The target was an SMI1/KNR4 family protein from Actinomycetes.

Target sequence: MDTDSTGNPPTTTADRLARIDEVLTLPFPAGEESEDSGARSSGPGHHLLILRASQDFWDDRSPEVVEPAEQEIEVEFSALATALSERWGEPETVDLWPFLDRDDDAGVAPEPIGQLCNLAGSMQVWRVPGGTRWLGLAVGQADPEFPIWLLAGVGESAILPG

Starting minibinder sequence: MDREKMRREYREQMRKFFKENPSGYSLESVVLSRRFKRALRRDVLAGDPSREEARRILERFLARKERLKARENVRDVAEALVEFIRKRLEAL

Backbone model:
């Protein structure tokens, strides 16, 4: 029971799944686009979005602050991953760090992997039934001082390793 | 070159920029800052470049900034990052 005086529901696993489903229906744009909020970046063959962000850690990176923030987002990641697995079967784990060398001039690595490899070390990937798209889910952080992000990426199956 | 001093100064510049910039933690701005930091670490901090190498590194960052010009939400970050590296490379 989370309705407050504003009437806005809290962000839940269901809300995040609905956001993922919405983005999966969007065509890939011909050029680079982003939301004004900065929470979605899209372009040829990709969408990338932030589903959850922690606070930043510029002023306090003690374990007492960082670990609870990490754990909260890891719980949310696990809930989404379980739900997606029930829909689409077991994910593949994709290691992102090998792509960092290819991303040295901003766009050599295929998107959304070029952006994701700067943010996360790995992602869980489901191939979306009925098409040529995949959904990747990751917990990411650009640097220890930056917010921790729950990330979802959408891309073309042809760019996946393996 | 004092690598620890440069790392500390970079961190302070990024703190100031992201906490004081309304466009803050957008995907584009954060990814740009991460790409910049990786290039700085690889090419400047680990590479110990000659002055000619430093000039070529700066030219690559300038070219990247020009490509991002039309994306106004990241322009200020890119300008701050290029100026940061220019000042440090000029001290070599």
């Amino acid at each position: 029971m989370d309705t407050d005086s504003t009437g806005n529901p809290p962000t839940t696993t269901a809300d995040r799944l609905a956001r993922i489903d919405e983005v999966l229906t969007l065509p890939f744009p011909a050029g680079e686009e982003s939301e004004d909020s900065g929470a979605r970046s899209s372009g040829p063959g990709h969408h990338l979005l932030i589903l959850r962000a922690s606070q930043d850690f510029w002023d306090d990176r003690s374990p007492e602050v960082v670990e609870p923030a990490e754990q909260e987002i890891e719980v949310e990641f696990s809930a989404l991953a379980t739900a997606l697995s029930e829909r689409w079967g077991e994910p593949e784990t994709v290691d992102l760090w090998p792509f960092l060398d290819r991303d040295d001039d901003a766009g050599v690595a295929p998107e959304p992997i070029g952006q994701l490899c700067n943010l996360a070390g790995s992602m869980q990937v489901w191939r979306v039934p009925g098409g040529t798209r995949w959904l990747g889910l990751a917990v990411g952080q650009a640097d220890p001082e930056f917010p921790i992000w729950l990330l979802a990426g959408v891309g073309e199956s042809a760019i996946l390793p393996g | 070159m004092d690598r620890e001093k440069m790392r500390r100064e970079y961190r302070e510049q990024m703190r100031k920029f992201f906490k004081e910039n309304p466009s803050g933690y957008s995907l584009e701005s954060v990814v740009l800052s991460r790409r910049f930091k990786r290039a700085l670490r690889r090419d400047v901090l680990a590479g110990d470049p000659s002055r000619e190498e430093a000039r070529r590194i700066l030219e690559r960052f300038l070219a990247r900034k020009e490509r991002l010009k039309a994306r106004e939400n990241v322009r200020d970050v890119a300008e701050a990052l290029v100026e940061f590296i220019r000042k440090r490379l000029e001290a070599l």

All structures and binding effects described here were predicted by computation, not measured.

With Arg11Tyr+Arg35Pro in place, the binder was predicted to bind far worse than the starting design, which remained the reference. Tyr11 still lay against the target's Trp58 but gave up a salt bridge to Glu145. Pro35 lost salt bridges to the target's Asp103 and Glu111 and a hydrogen bond to the Gly114 backbone, and the binder shifted position. Removing two positive charges from an acidic surface probably hurt, and proline may also have strained the second helix.

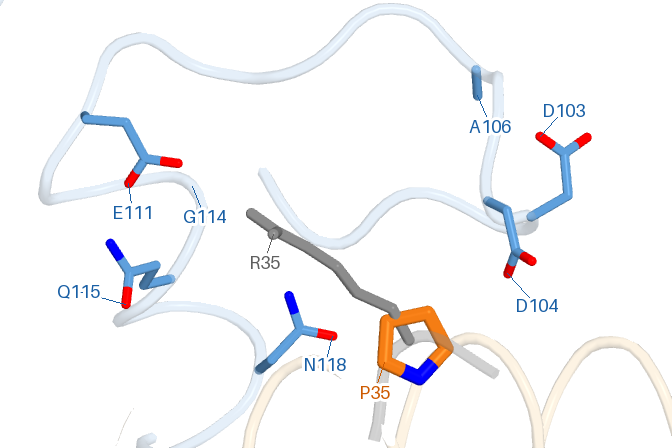
Arg35Pro near the target's Asp103, Glu111 and Gly114, with the old side chain gray, the new one orange and target residues blue. Only one of the repeated predictions is pictured each time, with dashes for its possible hydrogen bonds; some don't hold up in repeat predictions, and the text doesn't count them.

According to the prediction, Leu27Trp+Arg35Met made the binder worse at holding the target. Leu27, in the second helix, occupied a hydrophobic patch around the target's Leu48, Ile50 and Trp149. Tryptophan reached further, to Leu116, Leu119 and Leu151, but Met35 only grazed Asn118. The extra packing apparently could not offset the loss of arginine's polar bonds, although the larger ring may have carried its own cost.

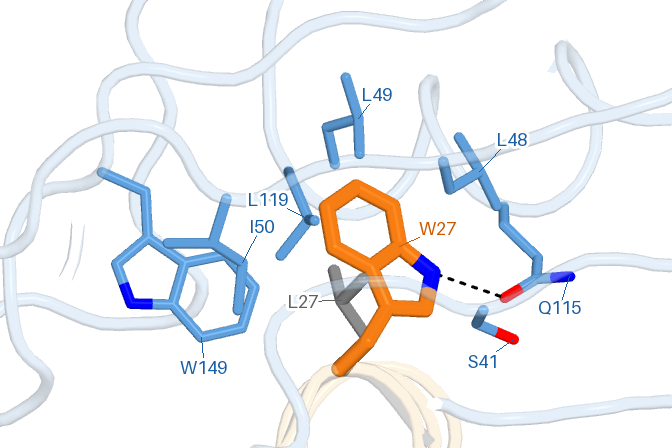
Leu27Trp among the target's Leu48, Ile50, Leu119 and Trp149.

With Arg11Asn+Arg71Asn, the modelled binder held the target about as firmly as the reference, which was retained. Asn11, in the first helix, lost the salt bridge to the target's Glu145 and most of the contact with Trp58. Loop position 71 was marginal before and after. Arg11 thus seemed dispensable, pointing to Pro35 as the likelier culprit in the first step.

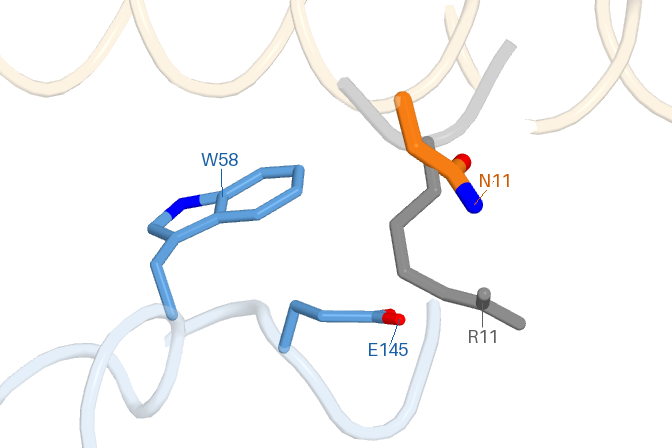
Arg11Asn beside the target's Trp58 and Glu145.

The computed effect of Tyr25Met+Arg34His on binding was strongly favorable, and this design became the reference. Met25, in the loop before the second helix, gave up tyrosine's hydrogen bonds to the target's Asp56 and Trp58 but stayed against Phe146 and Pro147. His34 traded a salt bridge with the target's Asp143 for a hydrogen bond, kept touching Asn118, and bonded to the Ala142 backbone. Flexible methionine and compact histidine may have let the surfaces fit more closely, but their contributions could not be separated.

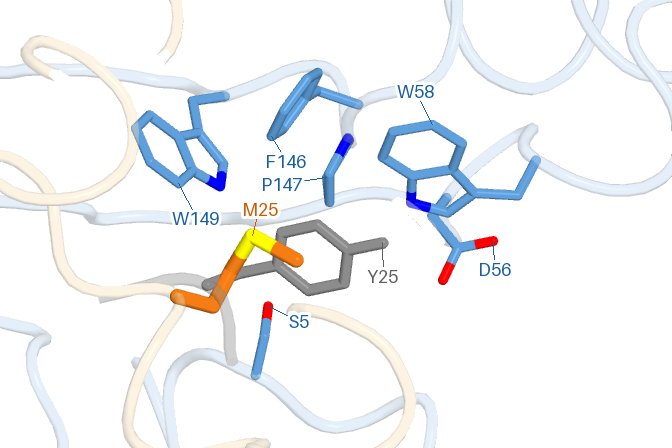
Tyr25Met near the target's Asp56, Trp58, Phe146 and Pro147.

Relative to the new reference, Arg35Gln+Phe61Ala was predicted to be detrimental to binding. Arg35 now touched the target's Ala106 and donated a hydrogen bond to the Gly114 backbone, whereas the shorter glutamine made only glancing contacts. The binder's Phe61, in the third helix, had no lasting contact with the target, though shrinking it could have loosened the fold.

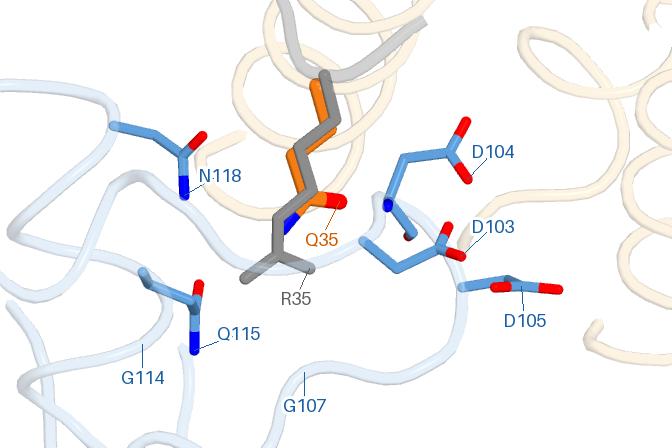
Arg35Gln near the target's Asp103, Gly114 and Asn118.

Checked in silico, Arg15Lys+Lys37His made little difference and was not kept. Lys15 preserved both the contact with the target's Trp58 and the salt bridge to Asp59, suggesting that either long, positive side chain served. His37 replaced a salt bridge to the target's Asp143 with a hydrogen bond, while the binder's His34 lost its bond to that aspartate.

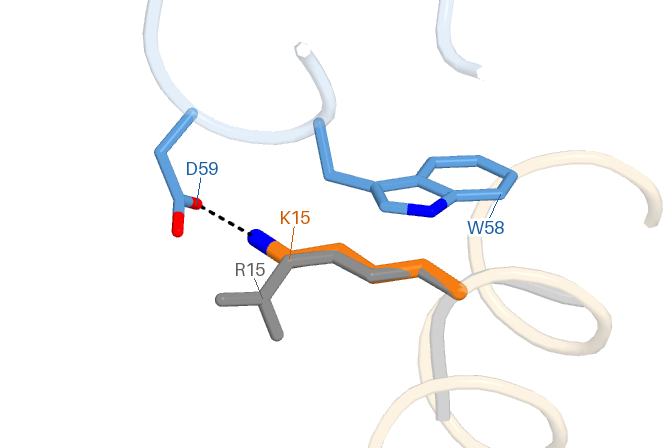
Arg15Lys beside the target's Trp58 and Asp59.

Once Met14Leu+Met25Trp was in place, the binder was expected to bind less well. Position 14 scarcely reached the target's Trp58 with either side chain. Trp25 kept the contacts with the target's Phe146 and Pro147 and added Asp56 and Trp58, while the binder's His34 hydrogen-bonded to Asn118 instead of Asp143. The bulky ring may have disturbed the seating of the neighboring helix.

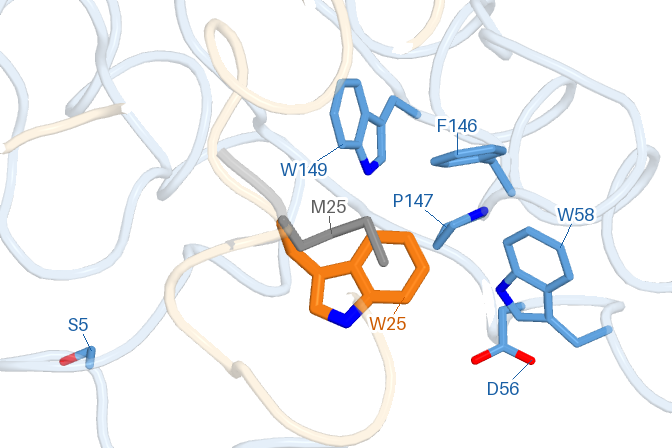
Met25Trp among the target's Asp56, Trp58, Phe146 and Pro147.

The prediction for Lys65Arg+Asn73Ser was a binder no better or worse at holding the target, so the reference stood. Arg65, in the third helix, maintained the salt bridge to the target's Asp105, and loop position 73 remained peripheral. The bond from the binder's His34 to the target's Asp143 again vanished without evident penalty, so its loss alone was a poor explanation for setbacks.

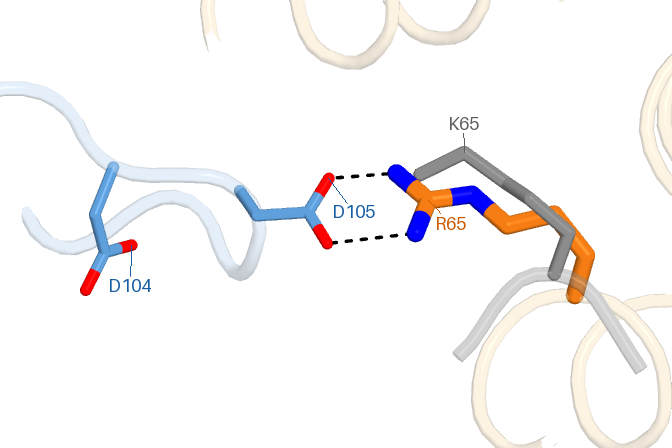
Lys65Arg beside the target's Asp104 and Asp105.

With Val30Arg+Asn73Tyr, the binder was predicted to hold the target far less firmly, and no reliable bound arrangement emerged. Val30, in the second helix, had nestled against the target's Phe146 and Trp149, whereas Asn73 had only brushed the target. Forcing a long, charged side chain into that aromatic site was the likelier cause, although there were no dependable new contacts to confirm it.

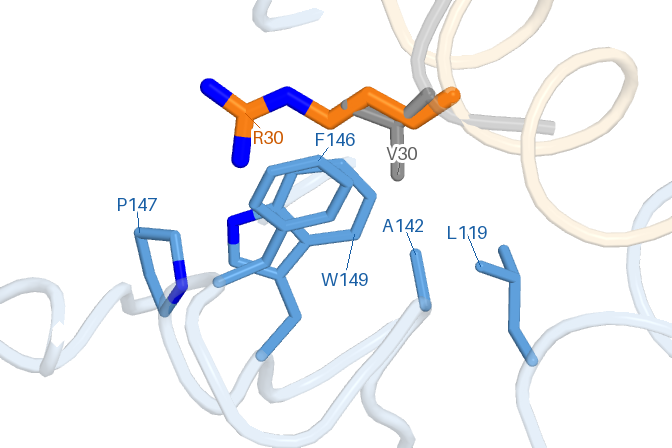
Val30Arg near the target's Leu119, Phe146 and Trp149.

The modelled effect of Arg38Ile+Arg64Tyr on binding was severely detrimental. Arg38, in the second helix, had rested on the target's Leu100, and Arg64, in the third, had formed a salt bridge with Asp105. Neither replacement maintained contact. Arginine's reach and charge probably suited this acidic stretch of the target, though the loss could not be assigned to one position.

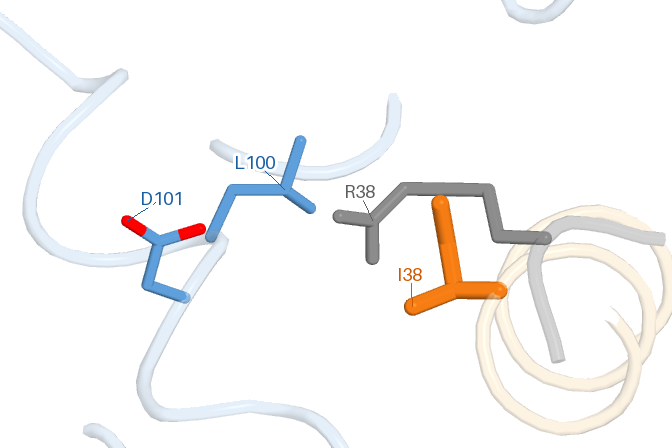
Arg38Ile near the target's Leu100 and Asp101.

Glu20Ser+Glu28Asn was likely, by computation, to weaken binding relative to the reference. Position 20 stayed clear of the target. Asn28, early in the second helix, removed a negative charge near the target's Glu32 and formed a hydrogen bond to Ser41. Both effects would ordinarily seem helpful, so these contacts did not explain the decline.

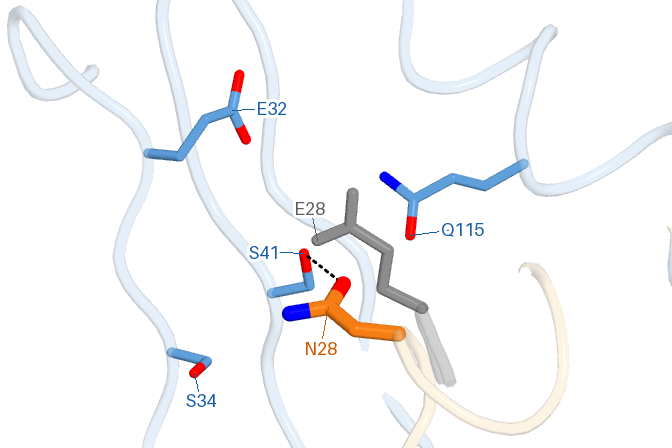
Glu28Asn near the target's Glu32, Ser34 and Ser41.

Examined in silico, Ser26Ala+Arg71His looked like a major downgrade. Position 26 touched the target only lightly before and after, but His71 lost the salt bridge that Arg71 made in this reference with the target's Glu32. The binder shifted, and its Lys19 lost the target's Asp56, Trp58 and Asp59. Serine often caps the start of a helix, so removing its hydroxyl may also have unsettled the second helix.

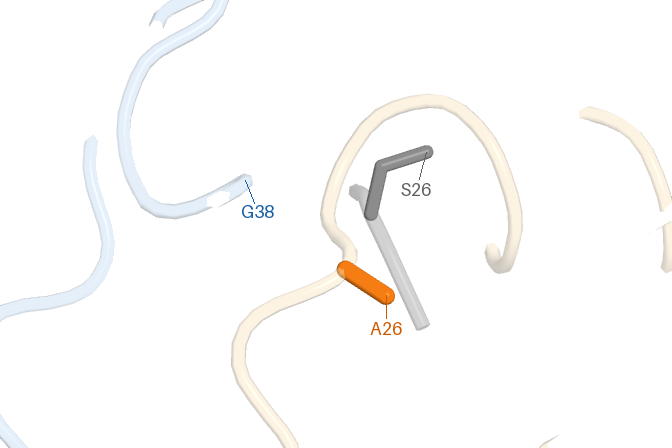
Ser26Ala beside the target's Gly38.

With Pro22Glu+Ala39Met in place, the binder was predicted to bind worse. Loop position 22 made no sustained contact in either form, and position 39, in the second helix, merely went from skimming the target's Asp104 to skimming Asp103. The contacts offered no clear reason, although a looser loop or added negative charge could have contributed.

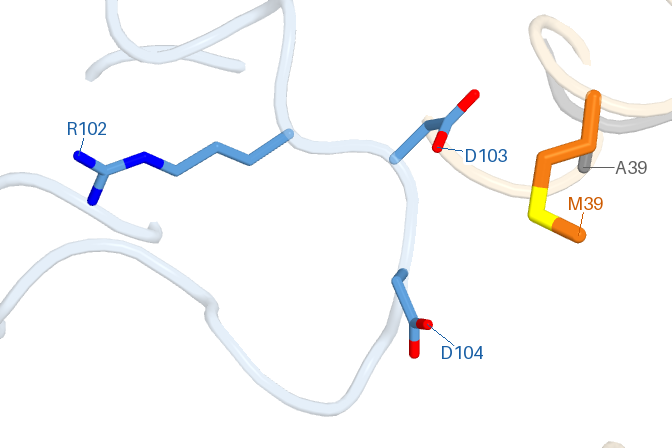
Ala39Met near the target's Arg102, Asp103 and Asp104.

According to the calculation, Val31Met+Arg42Tyr left the binder about as good at holding the target, and it was not adopted. Both positions lay in the second helix. Met31 touched the same target residues as valine, Gln115, Asn118 and Leu119, suggesting room for a longer nonpolar side chain. Tyr42 exchanged a faint contact with the target's Asp103 for packing against Arg102.

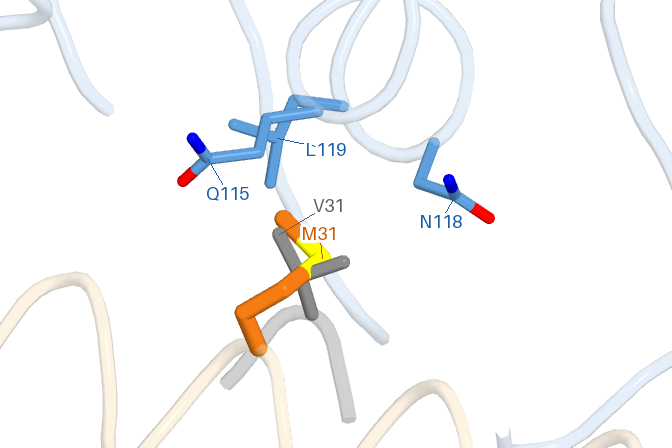
Val31Met against the target's Gln115, Asn118 and Leu119.

With Ser33Val+Ala39Arg, the modelled binder held the target less firmly. Val33, in the second helix, pressed against the target's Phe146, and Arg39 gained a salt bridge to Asp105 and a hydrogen bond to the Asp104 backbone. Elsewhere, however, the binder's Lys19 lost the target's Asp56 and Trp58, and His34 lost its bond to Ala142. The local gains may have come at the expense of the overall fit.

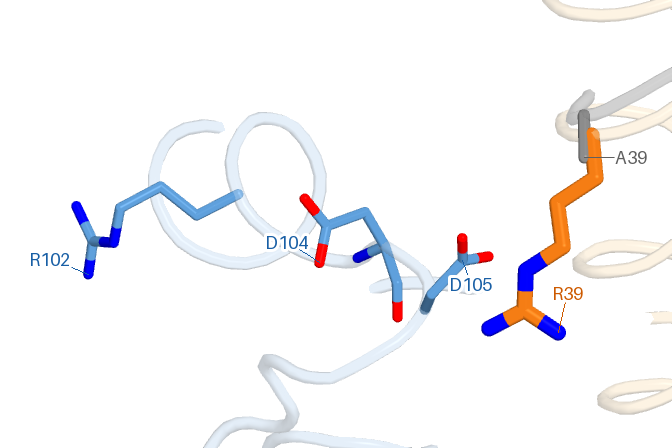
Ala39Arg near the target's Asp104 and Asp105.

The predicted effect of Met25Gln+Leu68Tyr on binding was unfavorable. Gln25 retained the target's Pro147 but lost Phe146, while position 68, in the third helix, stayed away from the interface. A polar amide was probably a poorer partner for the aromatic ring than methionine's similarly sized, nonpolar side chain.

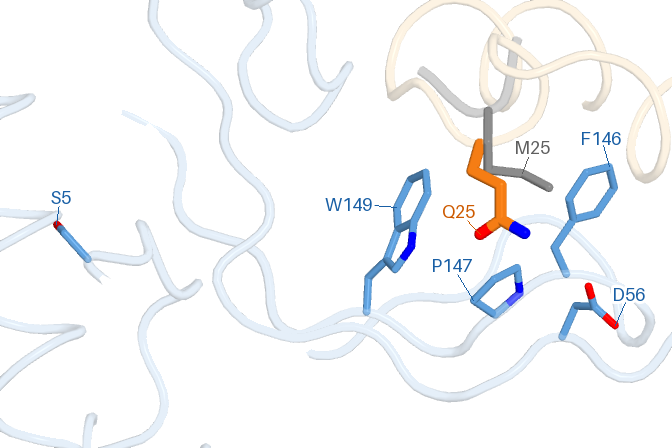
Met25Gln near the target's Phe146 and Pro147.

Compared with the reference, Met25Trp+Leu68Met was expected to be highly detrimental to binding. Trp25 added the target's Trp58 to its Phe146 and Pro147 contacts, but the binder's His34 lost its hydrogen bonds to both Ala142 and Asp143. Met68, like leucine, made no persistent contact. Tryptophan at position 25 had now accompanied a decline with two different partners, strengthening the inference that it was too bulky.

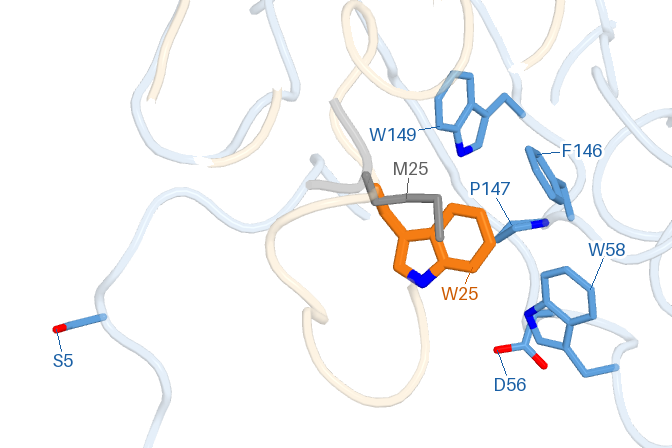
Met25Trp near the target's Trp58, Phe146 and Pro147.

Tested in silico, Leu27Ile+Glu28Pro looked like an upgrade and became the reference. Ile27 kept the target's Leu48, Ile50 and Trp149, exchanging Leu119 for Gln115 and Leu151. Pro28 removed the negative charge near the target's Glu32 and lay against Ser41, and the binder's Met25 now reached Trp149. Proline is well tolerated in a helix's first turn and may have stiffened it. Charge removal had not sufficed in the design with Asn28, so shape probably mattered, though neither replacement was tested alone.

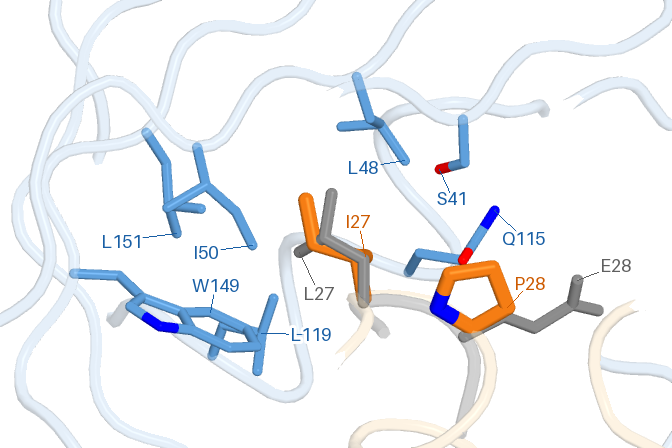
Leu27Ile+Glu28Pro near the target's Ser41, Leu48, Ile50, Trp149 and Leu151.

This design was the best overall, carrying Tyr25Met+Leu27Ile+Glu28Pro+Arg34His. It had a confidently modelled interface and was predicted to bind far better than the starting design.

Final sequence: MDREKMRREYREQMRKFFKENPSGMSIPSVVLSHRFKRALRRDVLAGDPSREEARRILERFLARKERLKARENVRDVAEALVEFIRKRLEAL

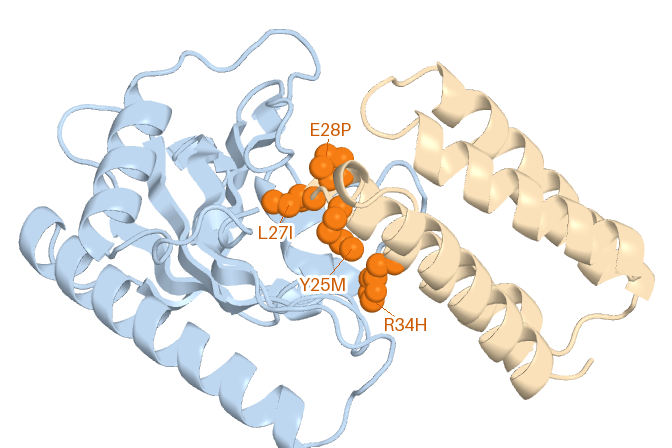
The final complex, with the target pale blue, the binder pale orange and side chains that differ from the start as orange spheres.

The predictions favored a nonpolar center of moderately sized side chains. On the binder, this meant methionine at 25 and valine at 30 against the target's Phe146 and Trp149, isoleucine at 27 against Leu48, Ile50 and Leu151, and valine or methionine at 31 beside Leu119. Proline suited binder position 28, by the target's Ser41, and histidine suited 34, by Ala142 and Asp143.

Around that center, the predictions favored long, positive side chains. Binder positions 15 and 19 faced the target's Asp59 and Asp56, position 37 faced Asp143, positions 64 and 65 faced Asp105, and position 71 faced Glu32. The binder's Arg35 and Arg38 reached the target backbone at Gly114 and Leu100. Designs fared worse when they lost either of those two arginines or Ser26, placed tryptophan at 25 or 27, put glutamine at 25 or a charge at 30, or enlarged Ala39. Because replacements came in pairs, these preferences remained inferences, and extra contacts alone did not ensure better predicted binding.